# Antibody Fv variants against the bacterial zinc chelation protein SecC

The antibody covers a surface of SecC formed by an acidic helix, a neighboring hydrophobic strand and a basic loop near the N terminus. All structures and binding outcomes below are computational predictions, and none has been measured.

Target sequence: MGVAKLGTKRRPAVVRVRTEERAMEILDLCNEHGIQVIIGIEPDEQENISDVERILSKPAPAKAPPRVGRNDYCPCGSGKKYKKCCARLAPGA

Starting design: VH: QVQLVQSGAEVKKPGASVKVSCKAFGYDFTSYHLHWVRQAPGQGLEWVGWIRPKRGKTNYAQKFQGRVTMTRDTSISTAYMELSRLRSDDTAVYYCARLPFTGSSSNIWGQGTMVTVSS VL: DIQMTQSPSSVSASVGDRVTIACRASESVYKALNWYQQRPGKAPQLLIYAISKLASGVPSRFSGSGSGTDFTLTINSLQPEDFATYYCQQNFDFPFTFGGGTKLEIK

In silico complex, binder last:
Amino acid sequence: MGVAKLGTKRRPAVVRVRTEERAMEILDLCNEHGIQVIIGIEPDEQENISDVERILSKPAPAKAPPRVGRNDYCPCGSGKKYKKCCARLAPGA
Amino acid sequence: QVQLVQSGAEVKKPGASVKVSCKAFGYDFTSYHLHWVRQAPGQGLEWVGWIRPKRGKTNYAQKFQGRVTMTRDTSISTAYMELSRLRSDDTAVYYCARLPFTGSSSNIWGQGTMVTVSS
Amino acid sequence: DIQMTQSPSSVSASVGDRVTIACRASESVYKALNWYQQRPGKAPQLLIYAISKLASGVPSRFSGSGSGTDFTLTINSLQPEDFATYYCQQNFDFPFTFGGGTKLEIK
Repeated sequence: MGVAKLGTKRRPAVVRVRTEERAMEILDLCNEHGIQVIIGIEPDEQENISDVERILSKPAPAKAPPRVGRNDYCPCGSGKKYKKCCARLAPGA
Repeated sequence: QVQLVQSGAEVKKPGASVKVSCKAFGYDFTSYHLHWVRQAPGQGLEWVGWIRPKRGKTNYAQKFQGRVTMTRDTSISTAYMELSRLRSDDTAVYYCARLPFTGSSSNIWGQGTMVTVSS
Repeated sequence: DIQMTQSPSSVSASVGDRVTIACRASESVYKALNWYQQRPGKAPQLLIYAISKLASGVPSRFSGSGSGTDFTLTINSLQPEDFATYYCQQNFDFPFTFGGGTKLEIK
């Protein structure tokens, strides 16, 4: 778990394409998905975008809601326990 | 034949807004990002932000967040940059440009639009 | 933001000289480093991209080198048309910041 995650600033995806137009398509795709990318343009070499393909084949991490125990007092300031106040609004809580 | 043509010079008072246009010729306007870069007289280059013309998505340097709005009209291949609540240190030449992304050699600059902010 | 520091801020040189301009990034920008030339009264023009690749039409007396955080632009055998201001720029992460510039003047 000490290895940087692919597609981040510490471990950017590295791809090679043949044309500037293709590079812009990959850039758009990476920006849409929050992927840090380094794009080489090499007209005489075969395209390789496997780093991006690997990232996009993985499930997106779930966005975790704030965790409040059901018997804790609600952070909304109501004075009620979380289960009686805001628990209905929290996904999966 | 590829070029970016900008609107003319503007003189504004502090507190006003300015809207600069940038019309693209000779390439598919929606296929490339368009950047805005400014240069105060005698000073260096400063990146303001960019727009993705295809969907209108933008990214602004934090310094301009809340004061700059970048838009486009794809039917006339034209991008716009609007800067509000102008102050004297916004006096600069404003360029639109297609700039390199990693490994890209894009290099198309508009001629620049001088915006002067004075009381 | 990634800060780009150029040195020197100005240099005075003669035709035929070899000139070296340094650029340092505050964190790794990998190969996402470009150099621009700006002649007085003109828009900037791309000179070098991806550290060392020459833009179309750029003479071979220009070269770029470096890696990660430390980069160098070299002009071998300076010509009269090379008197301009030079900027580095990183295009790895937003905002795409420029160095402060290096003004190259004729001695």

Binder residues are marked HC (heavy chain) or LC (light chain), and unmarked residues belong to the target. Numbering is sequential along each chain and follows no antibody scheme. Each mutant is made from, and compared with, the incumbent, the best design so far.

1. Predicted affinity following R to N at HC position 55 turns out about unchanged. This CDR-H2 residue trades a marginal contact with E32 for one with D28. The pose shifts, and HC K57 gains a salt bridge to E32 while CDR-H3 loses contacts with E20, I38 and I39, changes that may offset each other. The starting design remains the incumbent.

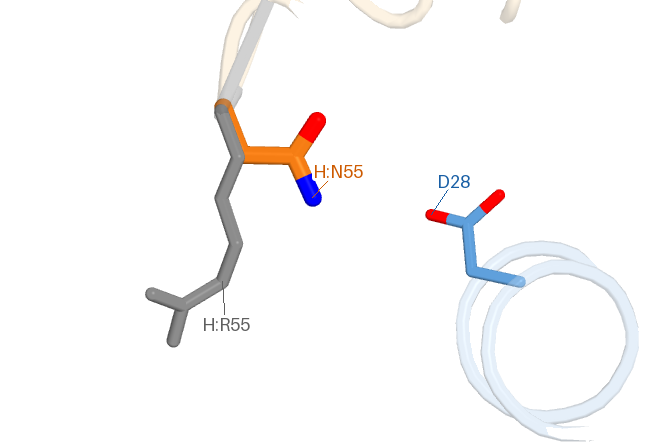
R to N at HC position 55 is shown near D28, with the old side chain gray, the new one orange and target residues blue. The close-ups each come from a single predicted structure, whose polar contacts are dashed; the text counts only contacts that most of the models share.

2. This mutant pairs H to R at HC position 33 with Y to T at LC position 30, and predicted binding worsens. In the incumbent, HC H33 in CDR-H1 hydrogen-bonds to D28, while LC Y30 in CDR-L1 lies against P12 and I38 and bonds to the backbone of K9 and R10. The mutant cannot be placed reliably, and either mutation could be responsible.

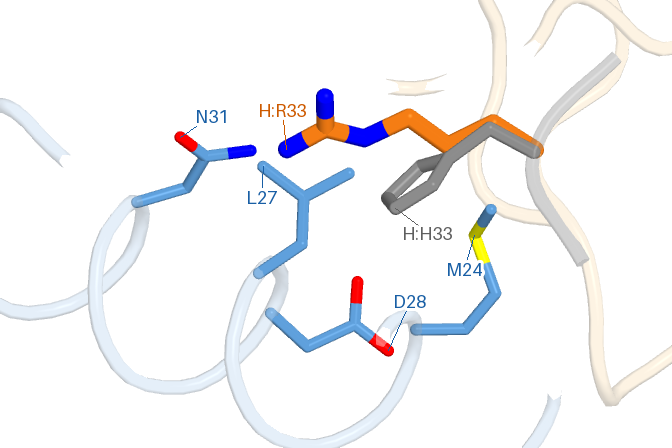
H to R at HC position 33 is overlaid on the earlier pose beside M24, L27, D28 and N31.

3. Against the incumbent, H to N at HC position 33 with F to Q at LC position 92 is expected to lose on binding. The pair replaces the histidine that bonds to D28 and the CDR-L3 ring that rests on K9 and P12. Either loss could matter, and the new contacts are uncertain.

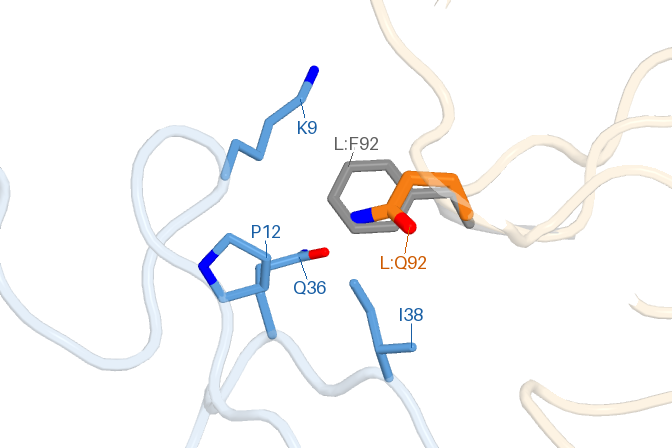
F to Q at LC position 92 is overlaid on the earlier pose beside K9, P12, Q36 and I38.

4. With F to L at LC position 92 alone, the modelled grip on the target loosens. No dependable pose emerges. Because leucine is also hydrophobic, the result suggests that the K9 and P12 surface prefers a larger, flatter side chain.

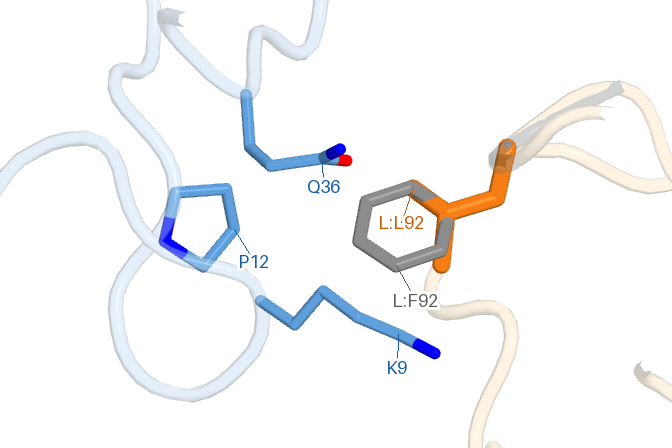
F to L at LC position 92 is overlaid on the earlier pose beside K9, P12 and Q36.

5. Introduced into CDR-H3, S to R at HC position 104 roughly conserves predicted affinity. The serine hydrogen-bonds to E20, whereas arginine only grazes E20, I41 and P43. Neighboring loop residues also lose contacts with E20, I38 and I39, apparently at little cost. The mutation is not kept.

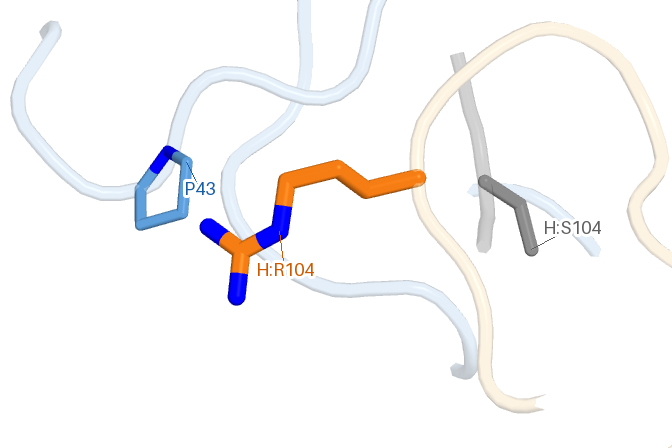
S to R at HC position 104 is shown on the new pose near P43.

6. K to F at LC position 31, together with D to S at LC position 93, is computed to be favorable for binding. The lysine has no steady partner, while the phenylalanine lies against I38. The serine gives up the aspartate's salt bridge to K9 and hydrogen bond to Q36. Elsewhere, HC F101 gains packing against E20, and HC T102 and HC G103 lose interactions with I39. Neither mutation can be credited alone, and both enter the new incumbent.

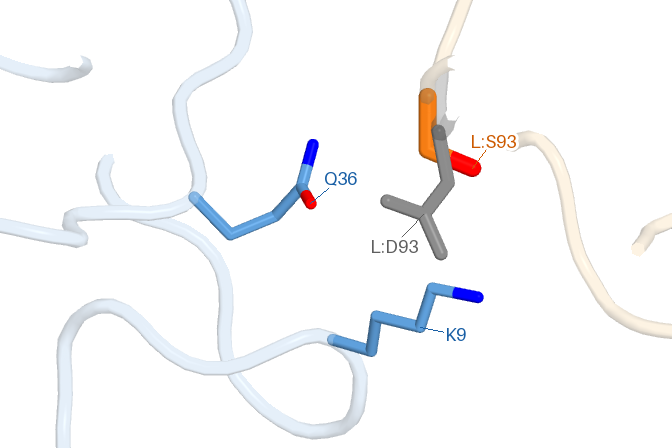
D to S at LC position 93 is shown with K9 and Q36.

7. Predicted affinity following F to V at LC position 92 turns out lower. The incumbent's phenylalanine spans K9, P12, Q36 and I38, and its backbone bonds to Q36. The mutant's pose is unresolved, but valine is probably too small to bridge loop and strand, in line with the leucine result.

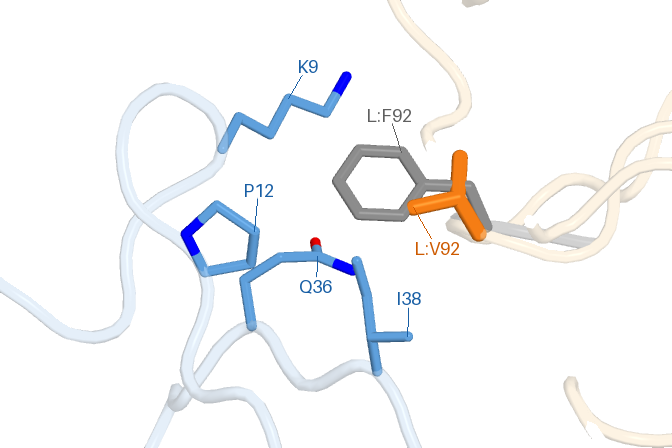
F to V at LC position 92 is overlaid on the earlier pose beside K9, P12, Q36 and I38.

8. The mutation here is G to I at HC position 103, and predicted binding worsens sharply. This CDR-H3 glycine sits just within reach of I39 and I41. A bulky, branched side chain may crowd the strand or distort the loop, although no reliable structure is available to decide.

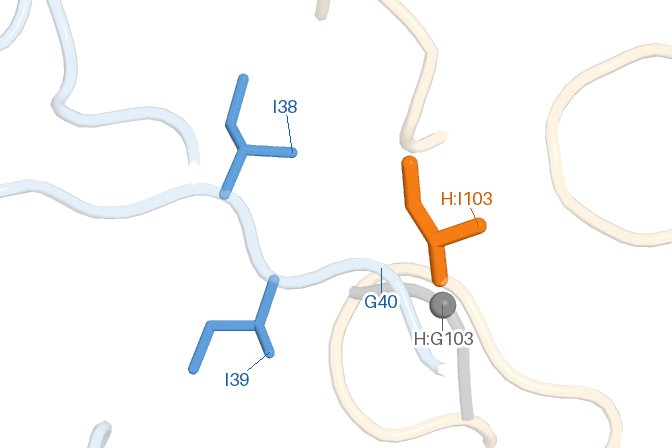
G to I at HC position 103 is shown with I38, I39 and G40.

9. Against the incumbent, R to K at HC position 52 with Y to V at LC position 30 is predicted to lose on binding. HC R52 lies against M24 and forms a salt bridge with D28, and LC Y30 covers P12 and I38. Lysine keeps the charge with less reach, and valine lacks the ring. Either could explain the loss, and the mutant's placement is uncertain.

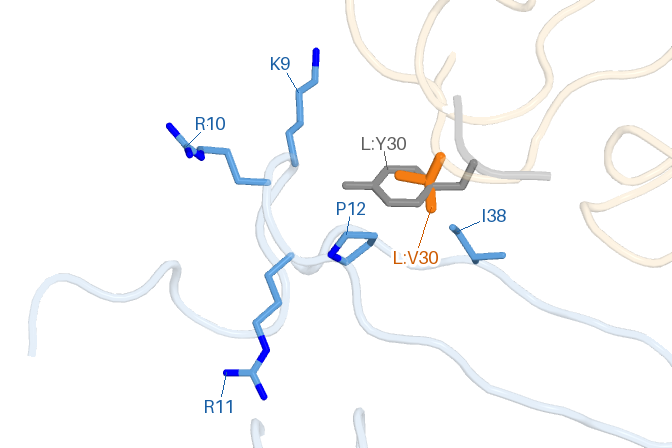
Y to V at LC position 30 is shown with K9, R10, R11, P12 and I38.

10. With E to T at LC position 27, the modelled grip neither tightens nor loosens appreciably. The CDR-L1 glutamate only brushes K9 in this incumbent, and threonine has no steady contact, so little seems at stake. A salt bridge from LC K53 to E42 also disappears. The incumbent stands.

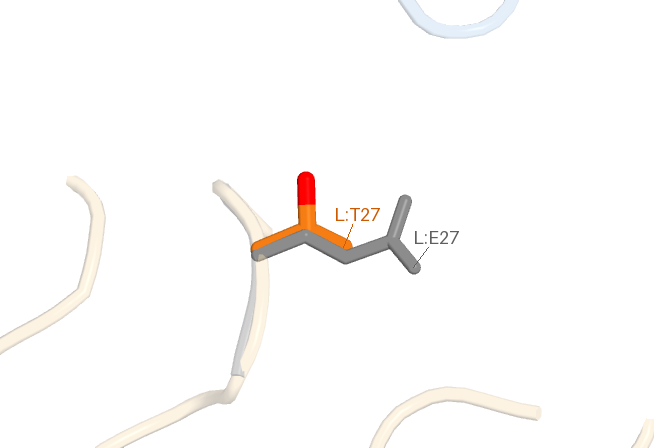
E to T at LC position 27 is shown with no target residue close enough to draw.

11. Introduced into CDR-L3, S to Q at LC position 93 compromises predicted affinity. The serine makes only light contact with K9 and Q36. The longer glutamine may fit poorly there, but the model offers no trustworthy pose to confirm this.

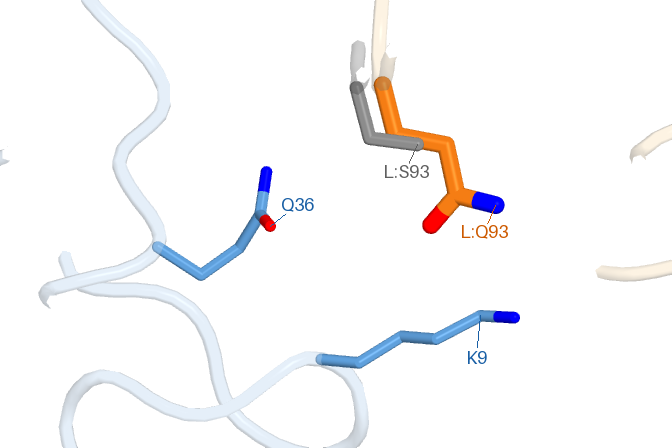
S to Q at LC position 93 is shown with K9 and Q36.

12. S to Y at HC position 104, together with F to R at LC position 92, is computed to be strongly unfavorable. The pair replaces a serine that bonds to E20 and the ring that spans loop and strand. Arginine would also bring positive charge near K9. Earlier single mutants implicate LC position 92, but the pose is unsettled and the tyrosine may contribute.

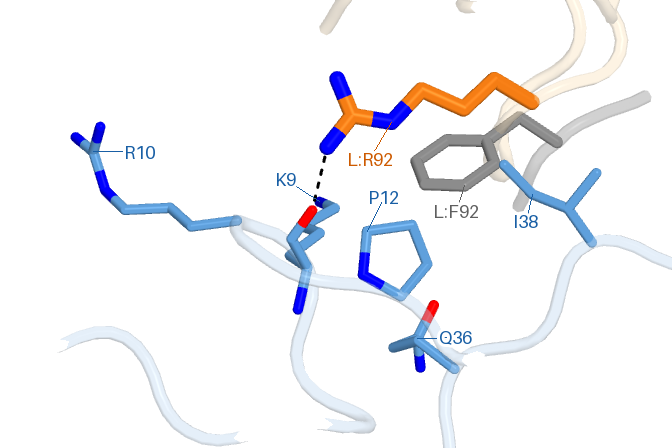
F to R at LC position 92 is shown with K9, R10, P12, Q36 and I38.

13. Predicted affinity following Y to F at LC position 30 turns out essentially unchanged. The ring still covers P12 and I38, while the hydrogen bonds to the K9 and R10 backbone are lost, as is HC R52 packing against M24. The ring therefore seems to matter more than the hydroxyl. The incumbent keeps its tyrosine.

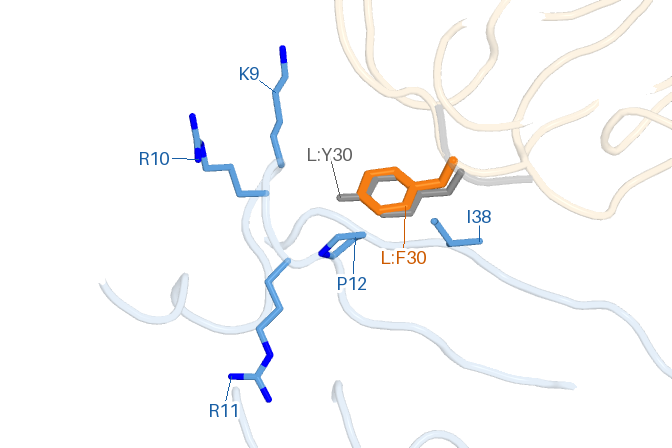
Y to F at LC position 30 is shown with K9, R10, R11, P12 and I38.

14. This mutant carries W to Y at HC position 50, and predicted binding improves. The CDR-H2 tryptophan scarcely reaches N31, whereas tyrosine hydrogen-bonds to it, so a hydroxyl plausibly suits this polar end of the helix. HC T102 gains a bond to the I39 backbone. Meanwhile, HC D28 approaches the like-charged E21, and contacts from HC R52 to M24 and LC K53 to E42 are lost. The mutant becomes the incumbent.

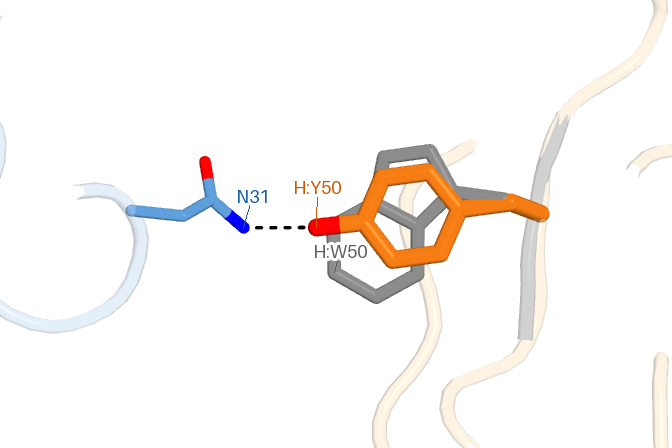
W to Y at HC position 50 is shown on the new pose near N31.

15. Against the incumbent, F to E at LC position 31 is expected to tie on binding. Glutamate loses the ring's contact with I38 and finds no steady partner, and HC R52 loses packing against D28. The contacts do not explain the tie, which cautions against crediting this ring for the gain in mutant 6. Phenylalanine stays.

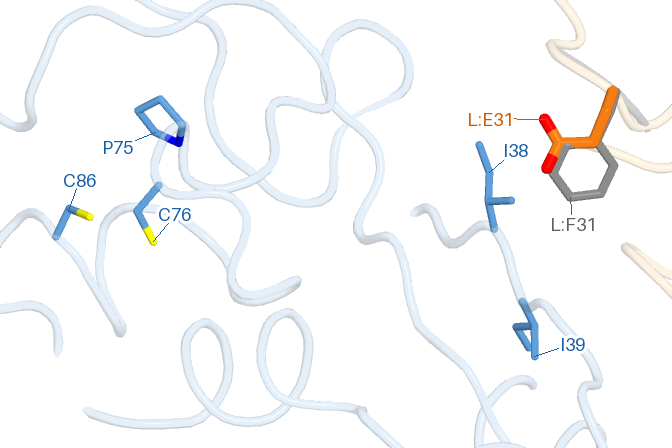
F to E at LC position 31 is shown with I38, I39, P75, C76 and C86.

16. With A to L at LC position 32, the modelled grip tightens greatly. The CDR-L1 alanine has no steady target contact, and leucine only just reaches I38, which hardly explains so large a gain. Across the interface, HC Y50 gains a hydrogen bond to D28, HC R52 meets E25, and HC K54 forms a salt bridge with E21, which is no longer close to HC D28. The leucine may act indirectly by adjusting how the antibody sits. It is carried forward.

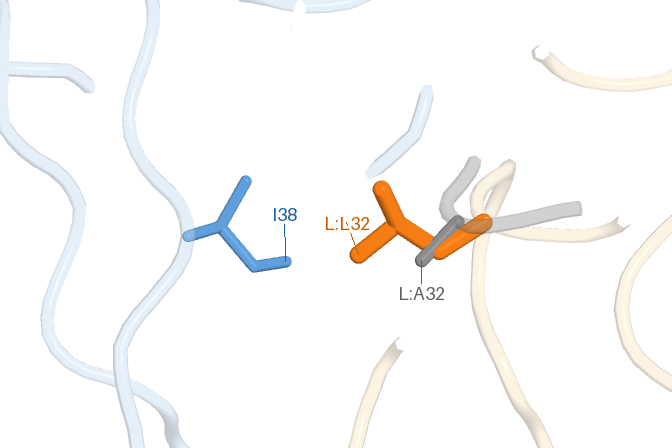
A to L at LC position 32 is shown with I38.

17. Introduced into CDR-H2, K to N at HC position 57 leaves predicted affinity about the same. The lysine skims D28 and E32, while asparagine hydrogen-bonds to D28. That carboxylate already has several partners, so another may add little. The mutation is not kept.

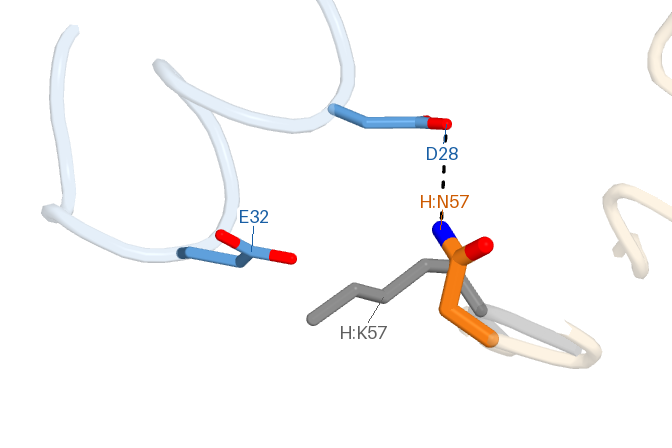
K to N at HC position 57 is shown with D28 and E32.

The best design overall is mutant 16, which is predicted to bind far better than the start. It carries W to Y at HC position 50, K to F at LC position 31, A to L at LC position 32 and D to S at LC position 93.

Final design: VH: QVQLVQSGAEVKKPGASVKVSCKAFGYDFTSYHLHWVRQAPGQGLEWVGYIRPKRGKTNYAQKFQGRVTMTRDTSISTAYMELSRLRSDDTAVYYCARLPFTGSSSNIWGQGTMVTVSS VL: DIQMTQSPSSVSASVGDRVTIACRASESVYFLLNWYQQRPGKAPQLLIYAISKLASGVPSRFSGSGSGTDFTLTINSLQPEDFATYYCQQNFSFPFTFGGGTKLEIK

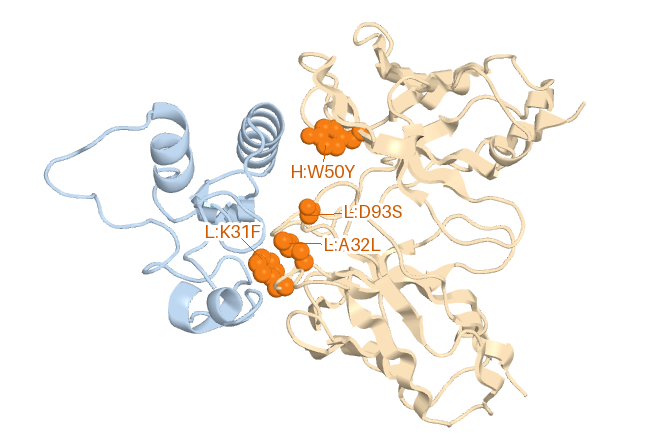
The final complex is shown with the target pale blue, the binder pale orange and side chains that differ from the start as orange spheres.

Along the acidic helix, the predictions favor hydrogen-bond donors and positive charges. In the confidently modelled final interface, HC H33, HC Y50 and HC R52 converge on D28, HC Y50 also bonds to N31, and HC K54 pairs with E21. Of these, only the tyrosine is supported by a single mutation. HC F101, never varied, covers the hydrophobic patch of A23, M24, L27 and I39.

Over the basic loop and the strand, the predictions favor phenylalanine at LC position 92, either tyrosine or phenylalanine at LC position 30, leucine over alanine at LC position 32, and serine over glutamine at LC position 93. LC F31 reaches I38, P75, C76 and C86, although glutamate does about as well in an earlier incumbent. LC position 27 and HC positions 55, 57 and 104 also tolerate the single mutations tried.

The predictions argue against smaller aliphatic side chains at LC position 92, probably against polar or charged ones there too, and strongly against bulk such as isoleucine in place of HC G103. Replacing HC H33 or HC R52, or removing the ring at LC position 30, also looks risky, though that evidence comes only from paired mutations.